# Shaping a minibinder against a DUF2591 domain protein

Target, a DUF2591 domain-containing protein from Bacillales: MKTPNYHDFYPKELIAIGVDDLITLKESDTYNPYSPSTHWLIAVEGVQLPQPKIYYHWKVSVYPANSEGDFNWQKPYYCSAPMKLIDHAITLASSLAASSIKDELTSAALLEKIS

Starting binder, 74 residues: SSSISEQAARLRAKAKSLPPKKQKRALDMIDEIEKRLKGKKFDFSFFLMLLNDDDDDDDDDSFVLTAVAQPLDN

This is the structural model for those sequences.
């Protein structure tokens, strides 16, 4: 299986999905009932744009991960628009992480989409 | 918890195992991270994640440089 596993690159425990967030996640297109999600993986990712290919933008992606550390990198629960400055991506990722501890990640992600 | 210079050195070492086209793209990203984050305090760890996409000749998805965010515990 070619699914990445966050244990290969992140030795700490991720933030557990809260009860209200899990309910919302189960209703989304990204939920896999055959491999139940247990944690949020919140990532700042470097993106090389197709054109022009000589510079990079940054984005924030939020992935549900299962108890074995697997996640589907092709189907994030939330994916931000690209940002030119990594500083902005770090700020957004930190805000989403704080919300996830409060069982408010899905609410925060929705607000980011409509703002 | 390591400095951005220590992380950049680790990332460059791992990037050397990539094919030349992918290696160049990874090194460019690592240079940007070090330049932008030098001297800043942050609680992020950067990792080079190799992603296998379909068999088409689209090499835009061959790797992603990823940092995992953790909330500060106040």
């Amino acid at each position: 299986m070619k699914t990445p596993n966050y244990h290969d690159f992140y030795p700490k425990e991720l933030i557990a999905i809260g009860v209200d967030d899990l309910i919302t996640l189960k209703e989304s297109d990204t939920y896999n009932p055959y491999s139940p999600s247990t944690h949020w993986l919140i990532a700042v990712e470097g993106v090389q744009l197709p054109q022009p290919k000589i510079y990079y933008h940054w984005k924030v992606s939020v992935y549900p991960a299962n108890s074995e550390g697997d996640f589907n990198w092709q189907k994030p629960y939330y994916c931000s628009a690209p940002m030119k400055l990594i500083d902005h991506a770090i700020t957004l990722a930190s805000s989403l992480a704080a919300s996830s501890i409060k069982d408010e990640l899905t609410s925060a992600a929705l607000l980011e989409k409509i703002s | 918890s390591s400095s951005i210079s220590e992380q950049a050195a680790r990332l460059r070492a791992k990037a050397k195992s990539l094919p030349p086209k992918k290696q160049k793209r990874a090194l460019d990203m690592i240079d940007e991270i070090e330049k932008r984050l030098k001297g800043k305090k942050f609680d992020f760890s950067f990792f080079l994640m190799l992603l296998n996409d379909d068999d088409d000749d689209d090499d835009d998805d061959s790797f992603v440089l990823t940092a995992v965010a953790q909330p500060l515990d106040n």

The site centres on an exposed target strand, Ile42 to Gly46, which pairs with the binder's second strand. The binder's second helix lies against target Tyr56, Trp58, Ile86 and Ile90, while its first strand reaches target Phe9 and Trp73.

All structures and outcomes here are computational predictions about the interface, not measurements. Each design applies a few binder swaps to the incumbent, the best design so far, and is compared with it.

## The helix and the paired strand

Problem: What does R36K+A69V, in the second helix and second strand, do to the starting design?

Solution: The pair is predicted to strengthen binding and becomes the incumbent. Binder Lys36 keeps arginine's salt bridge to target Asp87. Binder Val69 retains its backbone hydrogen bond to target Ile42 and adds contact with target Ala93, plausibly filling space that alanine leaves empty.

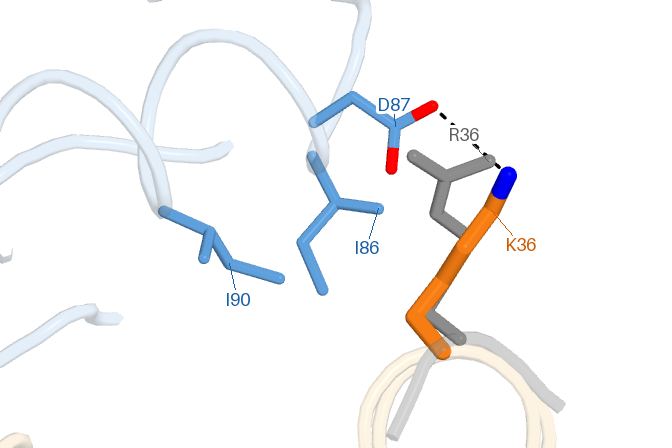
R36K beside target Ile86, Asp87 and Ile90, with the old side chain gray, the new one orange and target residues blue. Throughout, dashed lines are the polar contacts of just the one model drawn; some don't hold up in repeat predictions, and the text doesn't count them.

Problem: How do the strands respond to M49S+L65K?

Solution: This design is predicted to bind far worse, with no reliable placement on the target. In the incumbent, binder Met49 touches target Pro4 and Trp73, and binder Leu65 pairs with target Gly46 through the backbone. Losing hydrophobic side chains may undermine both packing and fold.

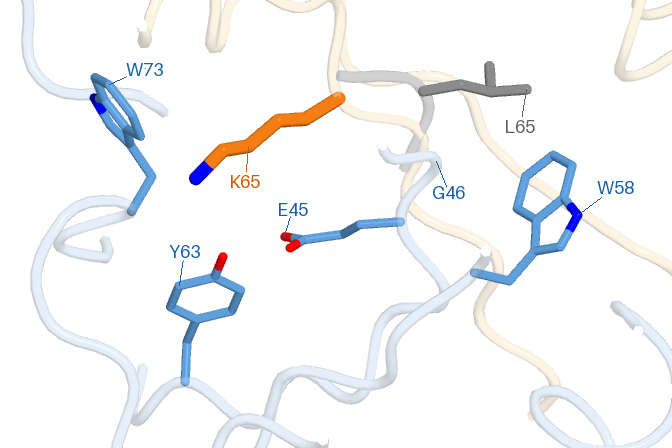
L65K with target Glu45, Gly46 and Trp58.

Problem: What follows from M29V+F63L, in the helix and second strand?

Solution: Binding is predicted to weaken. Binder Met29 spans target Gly46, Val47, Tyr56 and Trp58, whereas the shorter valine reaches only Tyr56. Binder position 63 grazes the target either way, so the methionine is the likelier loss.

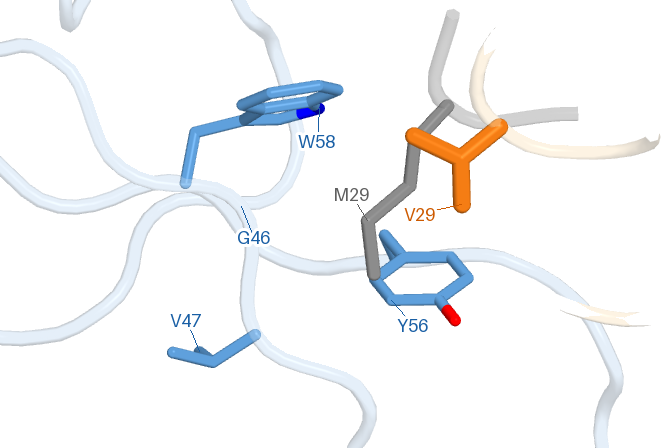
M29V with target Gly46, Val47, Tyr56 and Trp58.

Problem: How does D43T+D59Q+T66K, changing two loops and the second strand, compare?

Solution: It is predicted to bind more weakly. The binder loses Asp43's salt bridge to target Lys12 and Asp59's backbone hydrogen bond to target Lys53. Binder Lys66 trades threonine's hydrogen bond with target Glu45 for a salt bridge and bonds to target Tyr63, apparently without making up the difference.

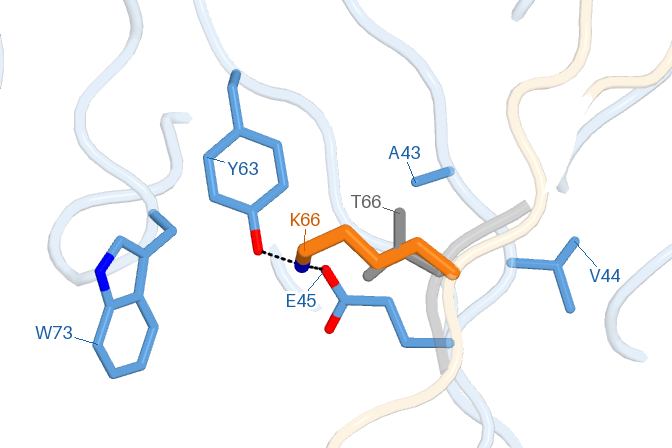
T66K near target Glu45, Tyr63 and Trp73.

Problem: What happens with M29I+Q70V, in the helix and at the second strand's end?

Solution: The swaps are predicted to weaken binding greatly, leaving the binder's position uncertain. They remove binder Gln70, which hydrogen-bonds to target Tyr10, along with Met29. As with valine, a branched side chain at binder position 29 may fit less well than flexible methionine.

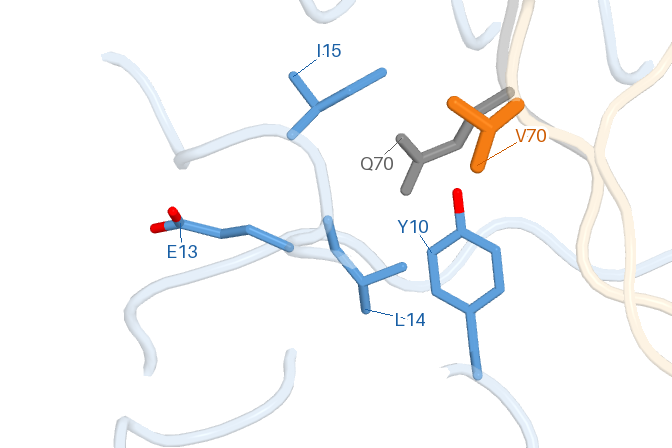
Q70V near target Tyr10, Leu14 and Ile15.

## Around target Gln48 and Tyr10

Problem: Where does R25I+T66K, in the helix and second strand, leave the design?

Solution: Predicted binding is about unchanged, and the incumbent stays. Binder Ile25 lies against target Gln48 and Tyr56 but lacks arginine's hydrogen bond to Gln48. Binder Lys66 again pairs with target Glu45. Unless these effects cancel, the loop swaps probably explain the earlier setback involving T66K.

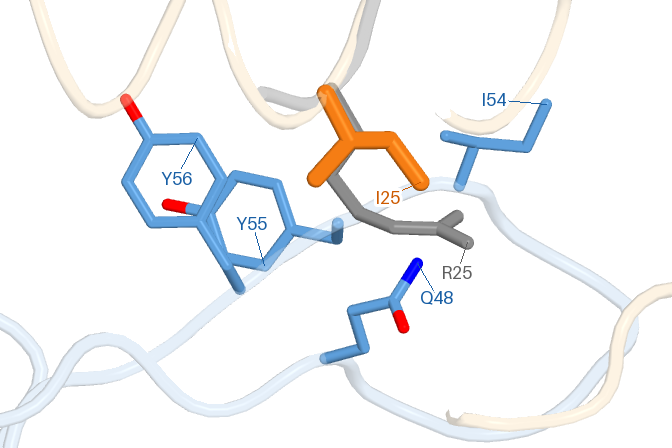
R25I with target Gln48, Tyr55 and Tyr56.

Problem: What about R25L+I33M+Q70T, with two swaps in the helix and one in the strand?

Solution: This design is predicted to bind more tightly, and all three swaps carry forward. Binder Leu25 rests on target Gln48 and Tyr56, while binder Lys22 and the Phe63 backbone now hydrogen-bond to Gln48. Binder Met33 keeps contact with target Trp58, and binder Thr70 touches target Lys12 instead of Tyr10. The rearrangement around Gln48 may help, but no swap can be credited alone.

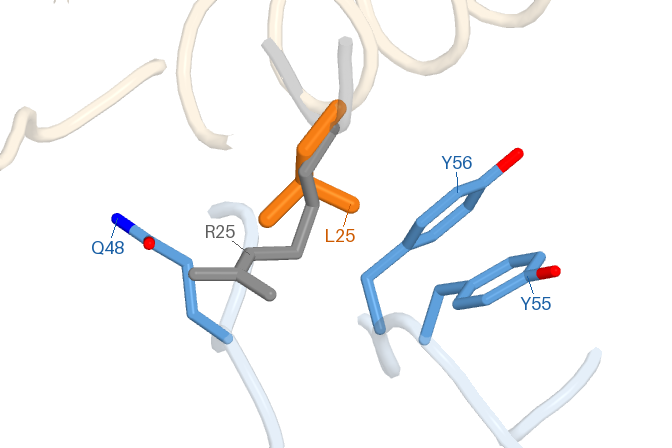
R25L with target Gln48, Tyr55 and Tyr56.

Problem: What comes of F42I+S45Y, in the loop and the first strand that follows it?

Solution: The pair is predicted to bind worse. Binder Phe42 covers target Ser94, Ala97 and Ile101, but isoleucine only brushes that helix. Binder Tyr45 gains contact with target Tyr10 and Pro11, which seems not to repay the lost aromatic surface.

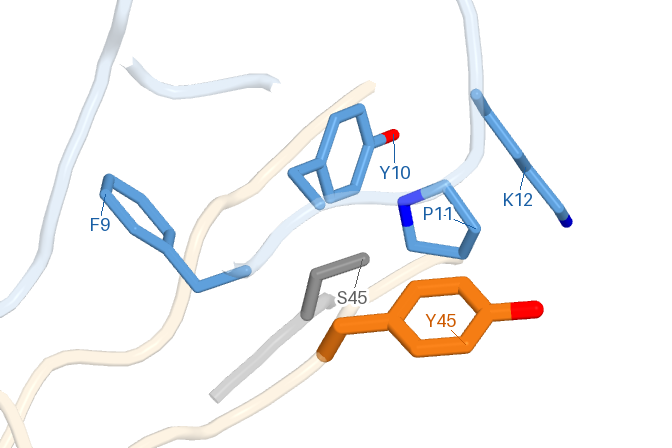
S45Y beside target Tyr10 and Pro11.

Problem: How does L25I+L65E, in the helix and second strand, fare?

Solution: It is predicted to weaken binding. Binder Ile25 keeps leucine's partners and binder Glu65 still pairs with target Gly46, so their own contacts explain little. However, the hydrogen bonds from binder Lys22 and Phe63 to target Gln48 disappear. With lysine also faring poorly, binder position 65 may prefer a nonpolar residue.

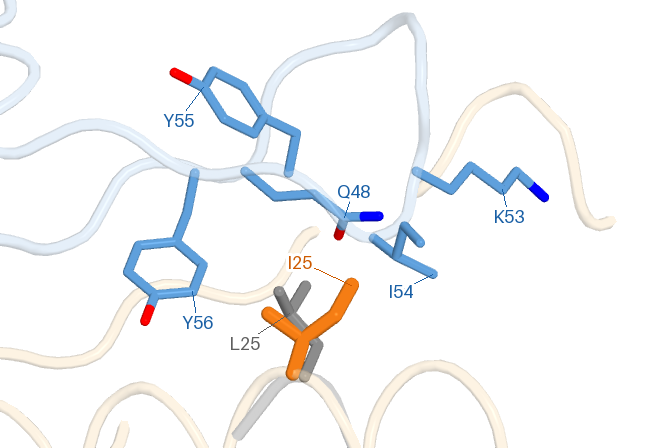
L25I with target Gln48 and Tyr56.

## Charged contacts and their nonpolar neighbours

Problem: What is the effect of E32D+K36L, a turn apart on the helix?

Solution: Binding is predicted to be weaker. Binder Asp32, shorter than glutamate, loses the hydrogen bond to target Tyr56 and contact with target Ile86. Binder Leu36 adds contact with target Ile90 but cannot form a salt bridge with target Asp87, although binder Lys40 takes up that role.

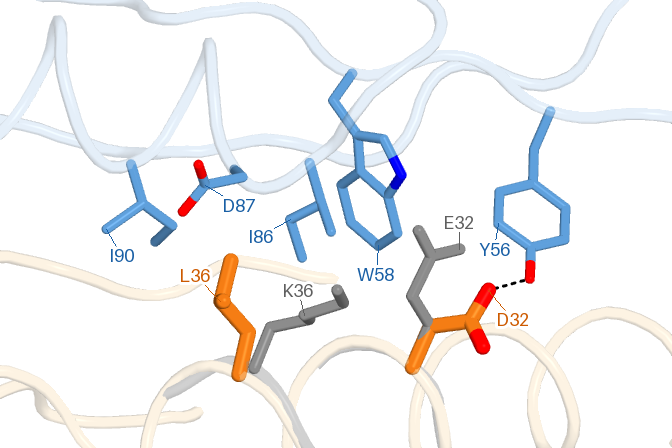
K36L and E32D with target Tyr56, Trp58, Ile86 and Asp87.

Problem: What does L51M+V64K, one swap on each strand, bring?

Solution: It is predicted to bind better and becomes the incumbent. Binder Met51 reaches target Pro4 and Trp73, where leucine has no lasting contact. Binder Lys64 keeps valine's contact with Trp73 and adds a salt bridge to target Glu45 and a hydrogen bond to target Tyr63, despite nearby target Lys59. Lysine's nonpolar stem and charged tip seem suited to this mixed surface.

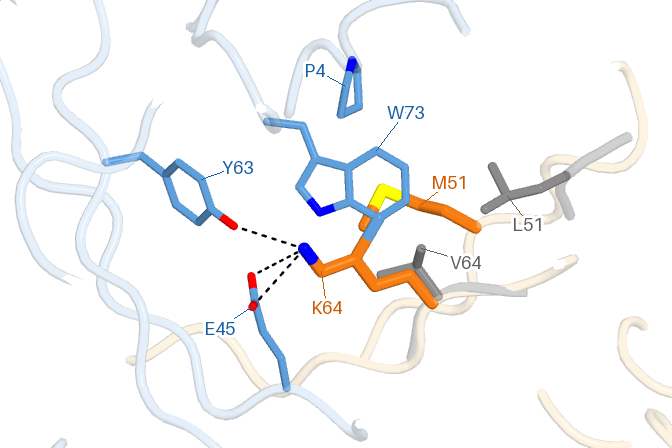
V64K and L51M with target Pro4, Glu45, Tyr63 and Trp73.

Problem: How does the interface take F42M+T66V, in the loop and second strand?

Solution: This design is predicted to bind far more weakly, and the binder shifts. Binder position 42 moves from target Ile90 to Ser94, and position 66 from target Glu45 to Trp73. Binder Phe44 loses target Ser94, Ala97 and Ala98, suggesting that the Phe42 ring may help seat the loop.

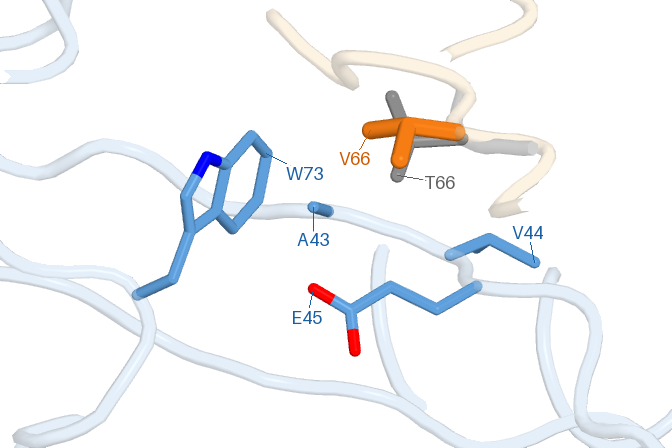
T66V near target Glu45 and Trp73.

Problem: What results from K22R+K64G+D73E, spread over helix, strand and tail?

Solution: Binding is predicted to weaken sharply. Binder Arg22 loses lysine's hydrogen bond to target Gln48. Binder Gly64 gives up target Glu45, Tyr63 and Trp73, and its flexibility may loosen the strand. Binder Glu73 newly touches target Lys12, apparently a small compensation.

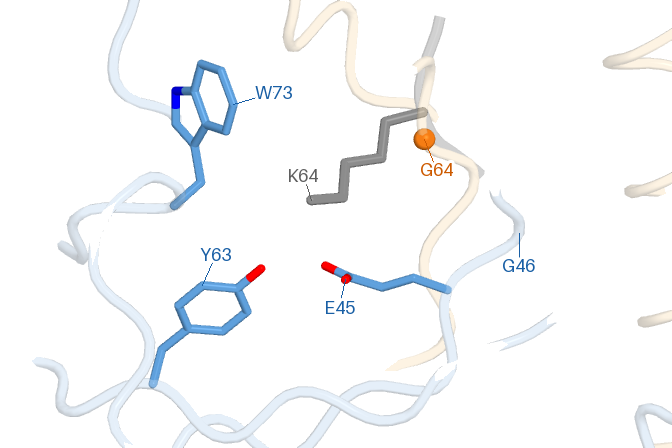
K64G near target Glu45, Gly46, Tyr63 and Trp73.

## The loops and the helix face

Problem: What does D53E+S62D, in the loop between the strands, do?

Solution: The design is predicted to bind worse. Binder position 53 loses contact with target Met1, while position 62 remains marginal to target Gln48. The binder shifts and its Phe44 leaves target Ser94 and Ala97, which these small local changes do not readily explain.

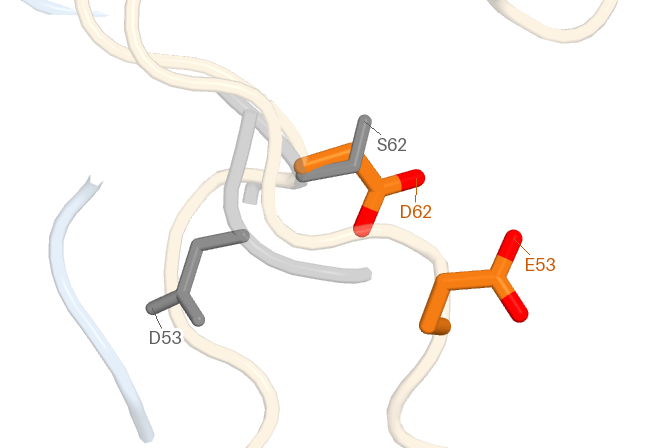
D53E and S62D, with the old binder overlaid on the new pose and no target residue near enough to draw.

Problem: How does the helix respond to E32L+L37P?

Solution: Far weaker binding is predicted, in a shifted pose. Binder Leu32 still touches target Trp58 and Ile86 but cannot replace glutamate's hydrogen bonds to target Tyr56 and Trp58. Binder Pro37 loses leucine's contact with target Ile90 and probably distorts the helix.

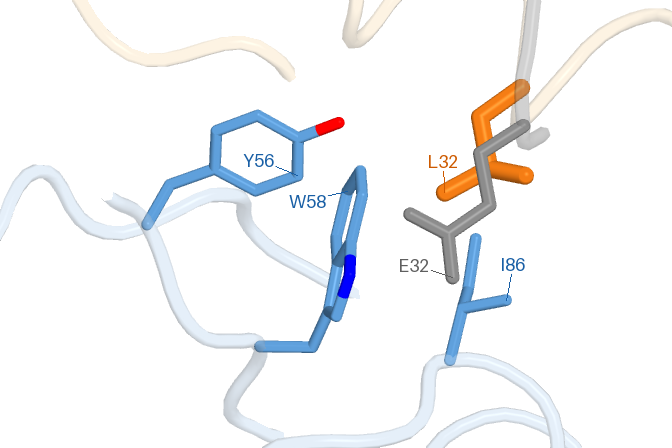
E32L with target Tyr56, Trp58 and Ile86.

Problem: What happens with F44S+D60E+K64H, in two loops and the second strand?

Solution: It is predicted to bind much worse. Binder Phe44 covers target Ser94, Ala97, Ala98 and Ile101, whereas serine only skims Ala97. Binder His64 keeps target Trp73 but loses Glu45 and Tyr63. Binder position 60 has little contact to lose, so the other swaps probably matter more.

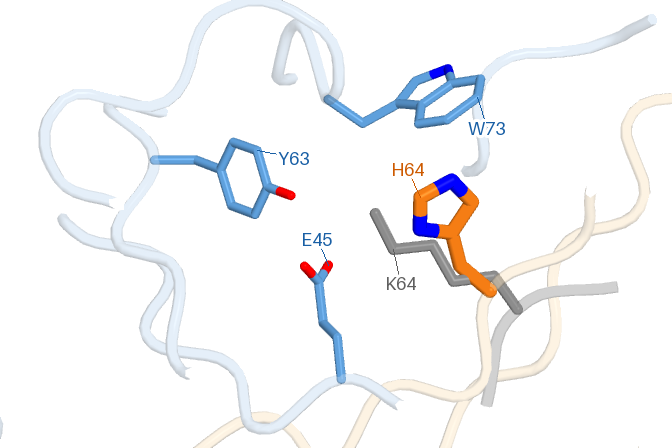
K64H with target Glu45, Tyr63 and Trp73.

## What this target wants

The best design carries R25L+I33M+R36K+L51M+V64K+A69V+Q70T. It has a confidently modelled interface and is predicted to bind far better than the start.

Its sequence: SSSISEQAARLRAKAKSLPPKKQKLALDMIDEMEKKLKGKKFDFSFFLMLMNDDDDDDDDDSFKLTAVVTPLDN

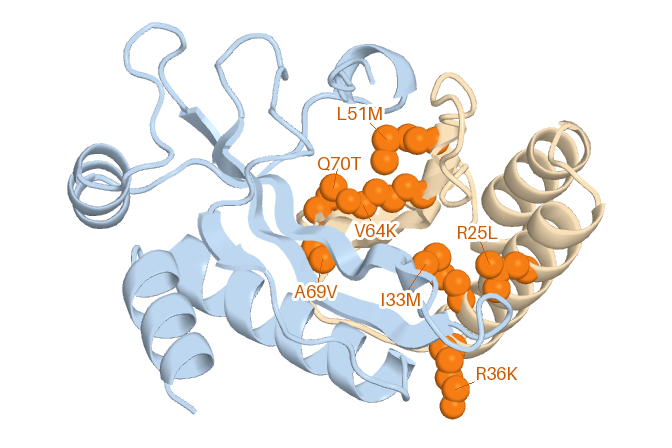
The final complex, with the target pale blue, the binder pale orange and changed side chains as orange spheres.

The predictions favor a binder strand whose Leu65, Ala67 and Val69 pair with target Gly46, Val44 and Ile42. Around it they favor hydrophobic binder side chains: Leu25, Met29 and Met33 over target Tyr56 and Trp58; Leu37, Phe42 and Phe44 along the target helix bearing Ile90; and Met49 and Met51 toward target Phe9, Pro4 and Trp73.

They also favor long polar side chains on the binder: Lys22 for target Gln48, Glu32 for Tyr56 and Trp58, Lys36 for Asp87, and Lys64 for Glu45 and Tyr63.

Since swaps come in groups, individual preferences remain inferences. The predictions argue against branching at binder position 29, losing the rings at 42 or 44, shortening 32 or 64, placing charge at 65, and putting proline in the contacting helix.